User: The target is a glutaredoxin family protein from Virgibacillus, and the binder is a nanobody. What are the sequences?

Expert: Residues are numbered sequentially along each chain shown, not by an antibody scheme.

Target: MNERNVIVYVSDDCSQCDKLLAHLNTLNVNFQTKNVSENHEYMEQLQEKGVFGTPVTFVDDQMVLGLQKNKINRILSAGNQGSTFFSSEYGSY
Starting nanobody: QVQLAETGGGLVQPGGARTLSCAASESVSSMYAVGWYRQAPGKPRELVAEINSKGRITYGDSLKGRFTISRDNAANTVNLQMNNLAPEDTALYYCNARDLKGGIMKGYWGQGTQVTVSS

Backbone model:
Amino acid sequence: MNERNVIVYVSDDCSQCDKLLAHLNTLNVNFQTKNVSENHEYMEQLQEKGVFGTPVTFVDDQMVLGLQKNKINRILSAGNQGSTFFSSEYGSY
Amino acid sequence: QVQLAETGGGLVQPGGARTLSCAASESVSSMYAVGWYRQAPGKPRELVAEINSKGRITYGDSLKGRFTISRDNAANTVNLQMNNLAPEDTALYYCNARDLKGGIMKGYWGQGTQVTVSS
Repeated sequence: MNERNVIVYVSDDCSQCDKLLAHLNTLNVNFQTKNVSENHEYMEQLQEKGVFGTPVTFVDDQMVLGLQKNKINRILSAGNQGSTFFSSEYGSY
Repeated sequence: QVQLAETGGGLVQPGGARTLSCAASESVSSMYAVGWYRQAPGKPRELVAEINSKGRITYGDSLKGRFTISRDNAANTVNLQMNNLAPEDTALYYCNARDLKGGIMKGYWGQGTQVTVSS
């Protein structure tokens, strides 16, 4: 039902990354992290998509650059029910 | 399966102070991050403070120096010192631990402890 594929690219010593991870934590979603400071291939994956910084969040195939909490919330909410008006009325949190 | 137990909640006067403590069933130093969140009535849950495995501390945006988080590895607790409390700090305060295994981040929550600031 809520099995979204959430992947977050992060780097060491990144305060915006810390805040983004904390935000995702409040949404009760499991997510995969890819630390570009620990594995160079992760940075290459971002560069292949034209992205040169962190954090970057992918919800399925949708990319969100930086710390955009409201955009992430909207993307995750839209996917739960498929319907726009009725589903958004049930987005508690 | 990490179990978290909060203590220290209760009624406090405006301008007062309070320390919350969270006891964990597994080593807090082995978690990706441990910390405190809160949820006031009608508001979304928000980060108060957390400390990660490397000792990096992140505070919520609205707290500006009034709250201090610490980790006591010998007692295996995560503590939140709250100073100069105001009615807007009234909320259910949750202990949280995040574990990172195989690249997957998973969060564990306590039951929460109520802090009520009233005149």

Everything said here about binding is computed from modelled complexes of the two proteins; none of it has been measured.

User: Take that start as the baseline. The first step combines T58I and R98N. What do the old residues touch, and is there any predicted binding penalty?

Expert: T58, in CDR2, only grazes D18 and K19 on a target helix. R98, in CDR3, lies against the target's L21 and N25. As for a penalty, none is predicted, and no bonus either, so the baseline stays as it is. In the model, I58 makes fuller contact with D18 and K19, while N98 swaps R98's packing for an H-bond to N25. Perhaps the gain at one position offsets the loss at the other, but the pair can't show that.

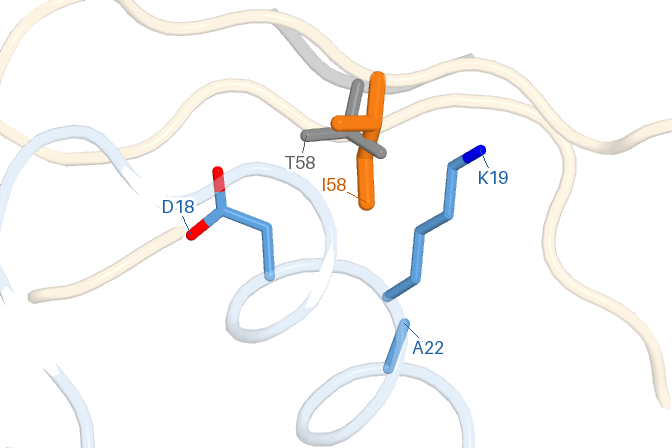
T58I beside target residues D18, K19 and A22, with the old side chain in gray, the new one in orange and the target in blue. Here and below, any dashes link polar atoms that lie close in one sampled model; some don't hold up in repeat predictions, and the text doesn't count them.

User: Next, R98V with G103Q. Harmful or helpful to the complex?

Expert: R98 is the residue packed on L21 and N25. G103, also in CDR3, pairs backbone to backbone with T33 on a target strand. The change is predicted to be harmful, and by a large margin, so the baseline is kept. The model finds no placement it trusts for the variant, so there are no new contacts to read. One plausible factor is that valine can't offer the polar N25 an H-bond.

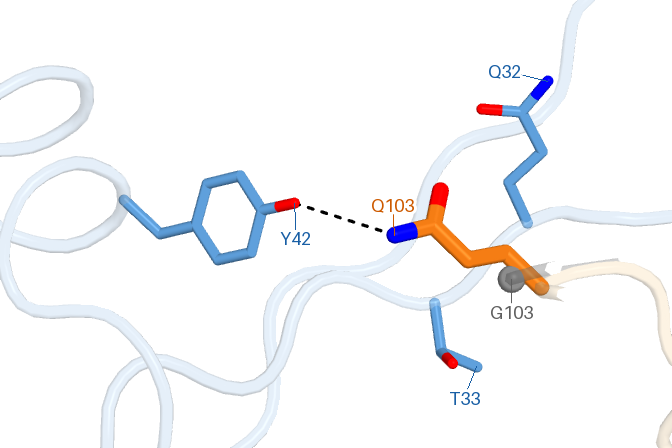
G103Q near target residues Q32, T33 and Y42.

User: Would R98Q plus M105F be worth synthesizing if I want binding that is predicted to be tighter?

Expert: Here R98 again gives up its place on L21 and N25. M105, in CDR3, packs on the target's F31 and also shares a backbone H-bond with it. Probably not worth it: predicted binding is worse, and the baseline holds. Q98 keeps N25 but loses L21. F105 still packs on F31 and adds N25, yet the backbone H-bond is gone. That lost bond may outweigh the extra aromatic surface.

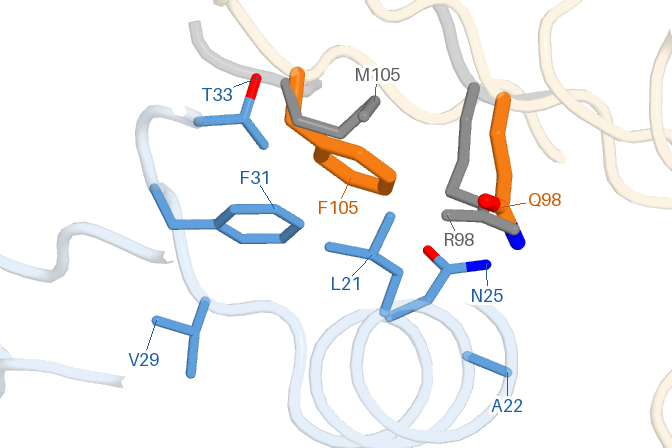
M105F and R98Q among target residues L21, A22, N25, V29, F31 and T33.

User: What about R98E and G103T? Any predicted binding penalty?

Expert: The old contacts are R98's packing on L21 and N25, and G103's backbone H-bond with T33. Yes, a heavy penalty is predicted, and the baseline is unchanged. No reliable pose emerges, so the contacts can't explain the result. The step reverses the charge at 98 and puts a branched side chain at 103, and nothing here separates the two effects.

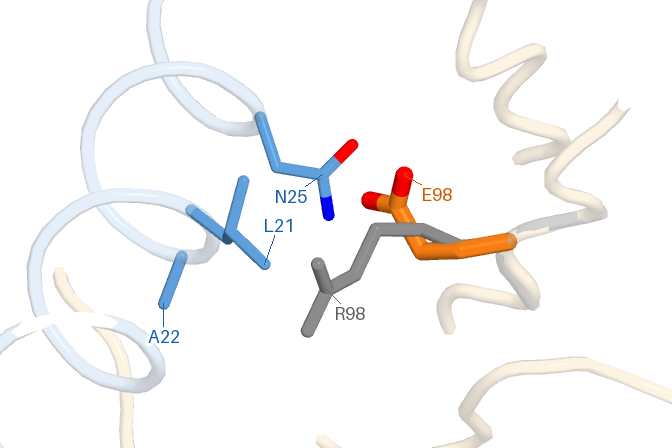
R98E laid onto the earlier design's pose, near target residues L21, A22 and N25.

User: Now three changes at once: R56S, R98Q and I104L. Helpful or harmful?

Expert: R56, in CDR2, packs on the target's D13 and forms a salt bridge with D18. R98 covers L21 and N25, and I104, in CDR3, packs on Q32. Together the changes are predicted to be harmful, though not drastically, and the baseline carries on. S56 reaches nothing steadily, Q98 keeps only N25, and L104 merely brushes N30, F31 and Q32. All three positions lose contact, which fits the drop without saying which matters most.

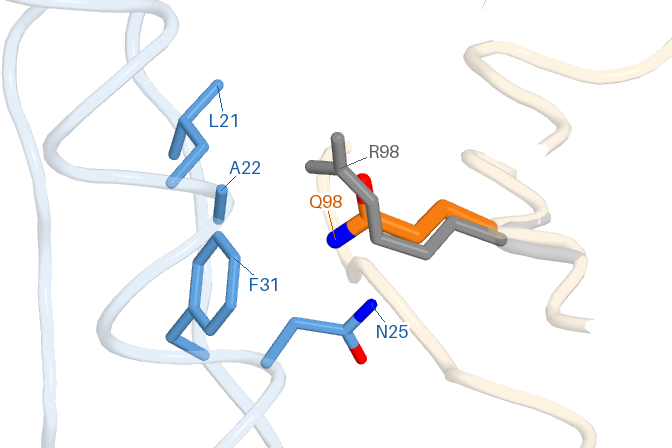
R98Q with target residues L21, A22, N25 and F31.

User: Then K54E with R56Y. Is this pair worth making if the goal is stronger predicted binding?

Expert: Both sit in CDR2 and face acids. K54 forms a salt bridge with the target's D12, while R56 packs on D13 and bridges to D18. It's probably not worth making: binding is predicted to be far worse, and the baseline remains. The variant has no dependable pose. The likely reason is charge, since two positive side chains vanish from an acidic patch and one becomes negative.

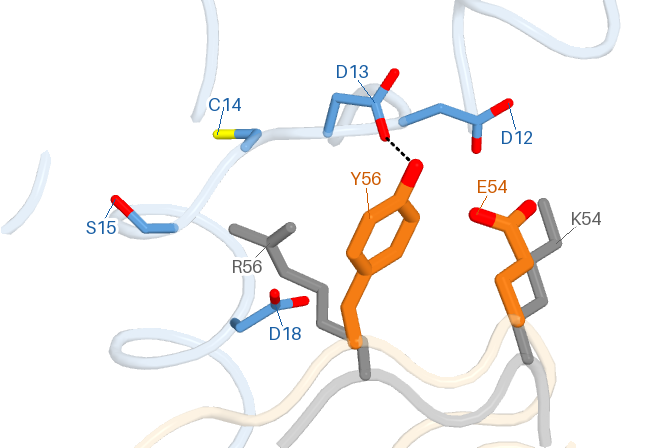
R56Y and K54E facing target residues D12, D13, C14, S15 and D18.

User: Y32F, R98K and I104L together: any penalty?

Expert: Y32, in CDR1, packs on L21. R98 also packs there and on N25, and I104 rests on Q32. Yes, the set carries a predicted penalty, so the baseline stands. Yet F32 still packs on L21 and K98 still covers L21 and N25. Only L104 moves, from Q32 to F31. Contacts this similar don't really explain the loss.

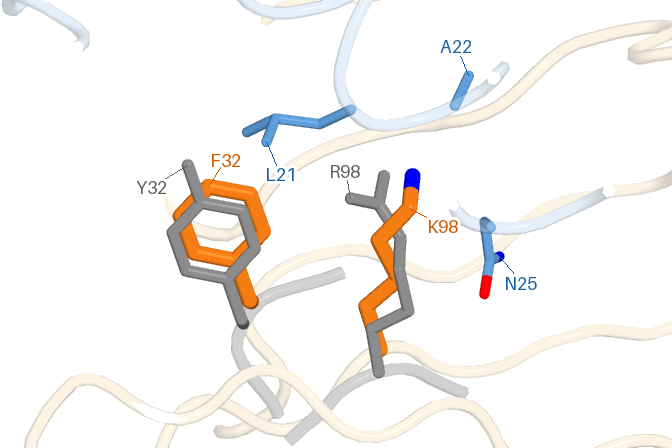
R98K and Y32F around target residues L21, A22 and N25.

User: Let's consider T58K, R98A and L100D. Harmful or helpful?

Expert: T58 grazes D18 and K19, R98 packs on L21 and N25, and L100, in CDR3, lightly touches T33. The combination is predicted to be very harmful, and the baseline is retained. The model can't place the variant with confidence. R98A cuts a long side chain down to a methyl group, which probably costs contact, but the other two changes may matter as much.

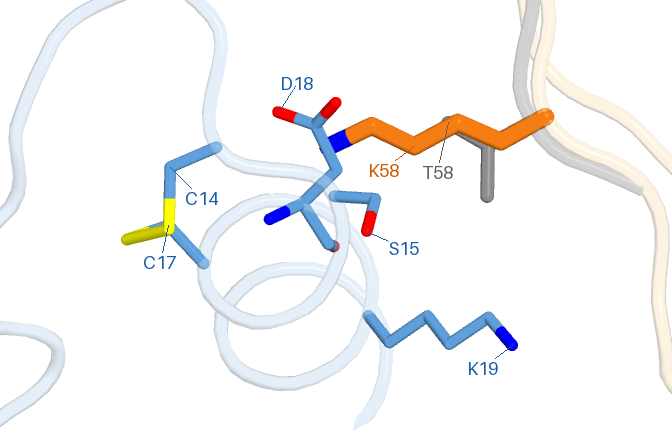
T58K laid onto the earlier design's pose, near target residues C14, S15, C17, D18 and K19.

User: Would E50D with N96K be worth synthesizing?

Expert: E50, in CDR2, sits lightly against D18 and A22. N96, in CDR3, makes an H-bond to N25. Probably not: the prediction is far weaker binding, and the baseline doesn't move. Again there is no trustworthy pose. N96K may be part of the trouble, because it replaces a compact amide with a long, charged chain beside a neutral asparagine.

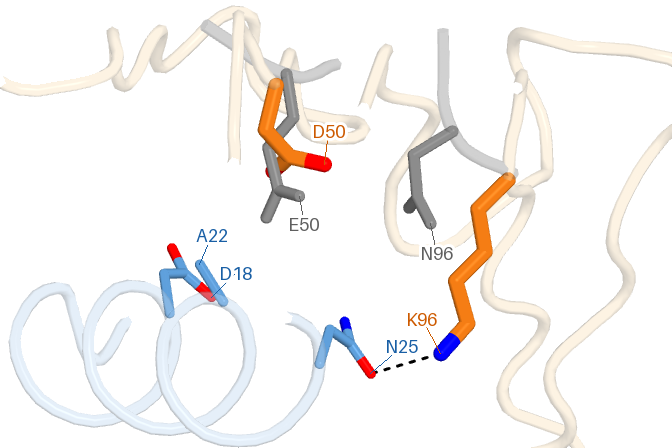
N96K and E50D near target residues D18, A22 and N25.

User: Does K54R with N96R and R98K bring a penalty?

Expert: The starting contacts are K54's salt bridge with D12, N96's H-bond to N25, and R98's packing on L21 and N25. Yes, a large penalty is predicted, and the baseline stays put. With no confident placement, the cause is open. K54R keeps the positive charge, so N96R, another long charged chain at 96, looks the likelier problem, but this step doesn't isolate it.

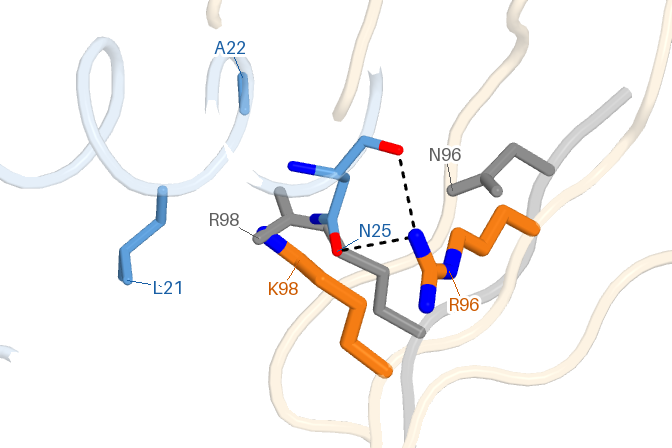
R98K and N96R beside target residues L21, A22 and N25.

User: T58I returns, now with G107S. Helpful or harmful?

Expert: T58 only grazes D18 and K19, and G107, in CDR3, only grazes N25. This pair is predicted to be helpful, so T58I and G107S both join the baseline. I58 packs properly on D18 and K19, and S107 makes an H-bond to N25. Both weak contacts become firmer, a reasonable explanation for the gain, though the credit has to be shared.

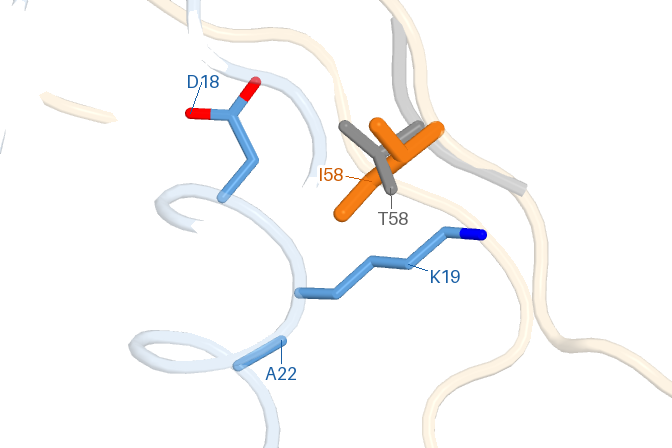
T58I against target residues D18, K19 and A22.

User: On that new baseline, is R56S with G103E worth making?

Expert: R56 now packs on D13 and forms salt bridges with D13 and D18, while G103 offers only its backbone H-bond with T33. Likely worth it: binding is predicted to be better, and both changes carry forward. S56 touches nothing steadily. E103 keeps the T33 bond, adds H-bonds to Q32 and Y42, and packs on K34 and Y42. Elsewhere, D61 gains a salt bridge with K69 and L100 packs on T33, while M105 loses its backbone bond with F31. A negative side chain near the positive K34 probably helps, and the new contacts seem to make up for losing R56's.

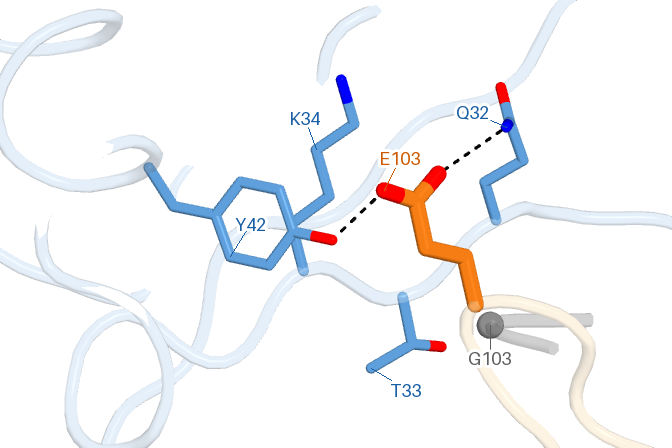
G103E reaching target residues Q32, T33, K34 and Y42.

User: Any penalty from R98H with E103N?

Expert: R98 packs on L21 and N25, and E103 holds the contacts just described with Q32, T33, K34 and Y42. Yes, a severe one is predicted, so the baseline keeps R98 and E103. H98 still packs on L21 and gains an H-bond to N25, but N103 only skims T33 and Y42, and L100 lets go of T33. The shorter, uncharged side chain at 103 is the likelier weak point.

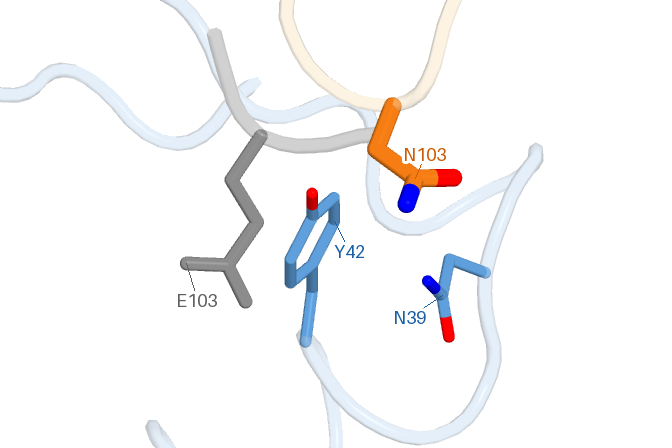
E103N near target residues N39 and Y42, with the old binder laid onto the new pose.

User: Next come M31L, K54R and R98N. Helpful or harmful?

Expert: M31, in CDR1, has no steady contact with the target. K54 bridges to D12, and R98 packs on L21 and N25. The trio is predicted to be helpful, and all three changes enter the baseline. L31 still touches nothing steadily. R54 packs on D12 and forms salt bridges with both D12 and D13, and N98 makes an H-bond to N25. Y37 also packs on A22 and I104 on Q32, while D61's bridge to K69 and the packing of L100 on T33 and E103 on K34 are lost. E50 now sits near D18, an unfavorable pairing of like charges. Arginine's hold on two acids is a likely contributor.

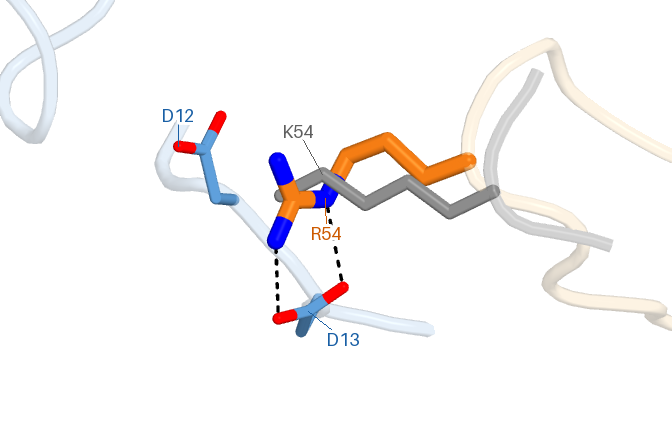
K54R facing target residues D12 and D13.

User: What if I58T is paired with N98M? Worth synthesizing?

Expert: I58 now packs on S15, D18 and K19, and N98 has its H-bond to N25. Probably not, since binding is predicted to be worse, and the baseline is kept. T58 holds only K19. M98 packs on L21 and N25 but gives up the H-bond. E103 regains K34, S107 bonds to N25, and E50 moves away from D18, yet these don't rescue the design. The smaller, more polar threonine probably covers the helix less well.

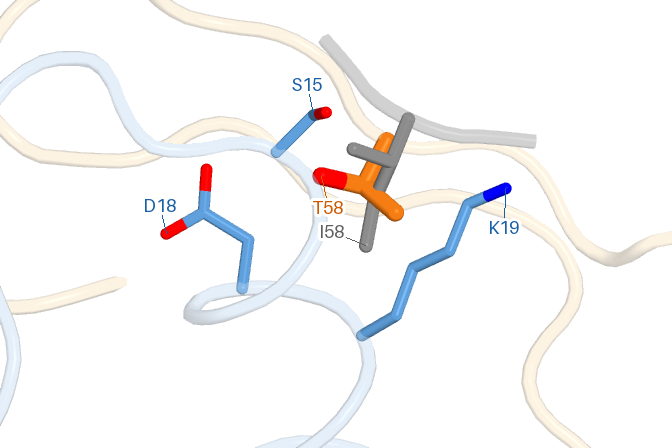
I58T beside target residues S15, D18 and K19.

User: And R54N with Y59Q: is there a predicted binding penalty?

Expert: R54 packs on D12 and bridges to D12 and D13. Y59, also in CDR2, just touches K19. Yes, a large penalty is predicted, so R54 and Y59 stay in the baseline. N54 only grazes D13, and Q59 has no steady contact. Y37 loses A22, I58 loses S15, and E50 is no longer close to D18. Asparagine has no charge to pair with the acids, which likely accounts for much of the loss.

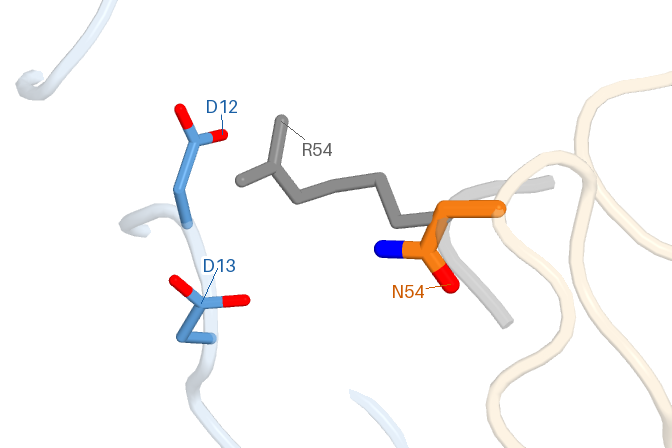
R54N near target residues D12 and D13.

User: Y32W with E103A: harmful or helpful?

Expert: Y32 packs on L21. E103 has its backbone H-bond with T33 and another H-bond to Y42. The pair is predicted to be strongly harmful, and the baseline is unchanged. W32 scarcely meets L21, and A103 only brushes F31, Q32 and T33. R54 also loses its bridge to D13, and I58 its contact with S15. Alanine can't replace glutamate's polar contact with Y42, a probable part of the damage.

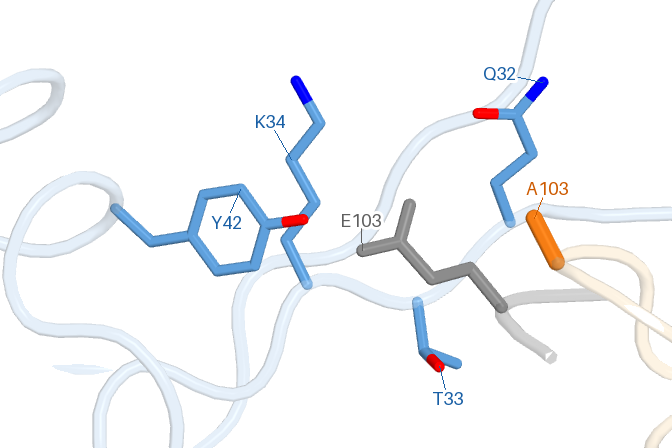
E103A near target residues Q32, T33, K34 and Y42.

User: So which design comes out on top?

Expert: The baseline as it now stands, with M31L, K54R, R56S, T58I, R98N, G103E and G107S. It is predicted to bind far better than the start, through a confidently modelled interface.

Best design: QVQLAETGGGLVQPGGARTLSCAASESVSSLYAVGWYRQAPGKPRELVAEINSRGSIIYGDSLKGRFTISRDNAANTVNLQMNNLAPEDTALYYCNANDLKGEIMKSYWGQGTQVTVSS

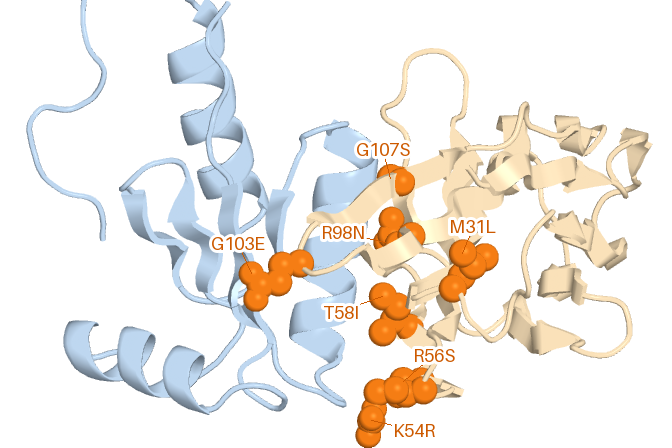
The whole final complex, with the target in pale blue, the binder in pale orange and the side chains that differ from the start as orange spheres.

User: What does this target want from a binder, then?

Expert: The predictions favor a positive side chain at 54, facing D12 and D13. Arginine is in the best design, while glutamate and asparagine each appear only in designs predicted to be much weaker. Position 56 is less demanding: serine is tolerated in the best design, despite losing R56's acidic contacts.

At 58, they favor a greasy side chain of good size against S15, D18 and K19. Isoleucine appears in a neutral step and a better one, and going back to threonine accompanies a predicted loss. Lysine there came with a large drop, but alongside other changes.

Around N25, small polar groups look best. N96 is worth keeping, as both steps that put a long positive chain there fared far worse. Asparagine at 98 is neutral in one combination and part of a gain in another, while every step bringing in another replacement for R98 did worse. S107 came in with a gain, although its H-bond to N25 isn't a constant feature of the models.

At 103, glutamate suits the strand around T33 and nearby K34 and Y42. Glutamine, threonine, asparagine and alanine all appear in designs predicted to be far weaker, always with a partner change. Y32 on L21, I104 on Q32 and M105 on F31 are also best left alone, since every step altering them lost ground, though none tested them singly.

What to avoid, then, is negative or short, uncharged side chains facing D12 and D13, long charged chains at 96, and trimming E103. Because almost all of this comes from combined changes, single changes would be the clearest way to test each point.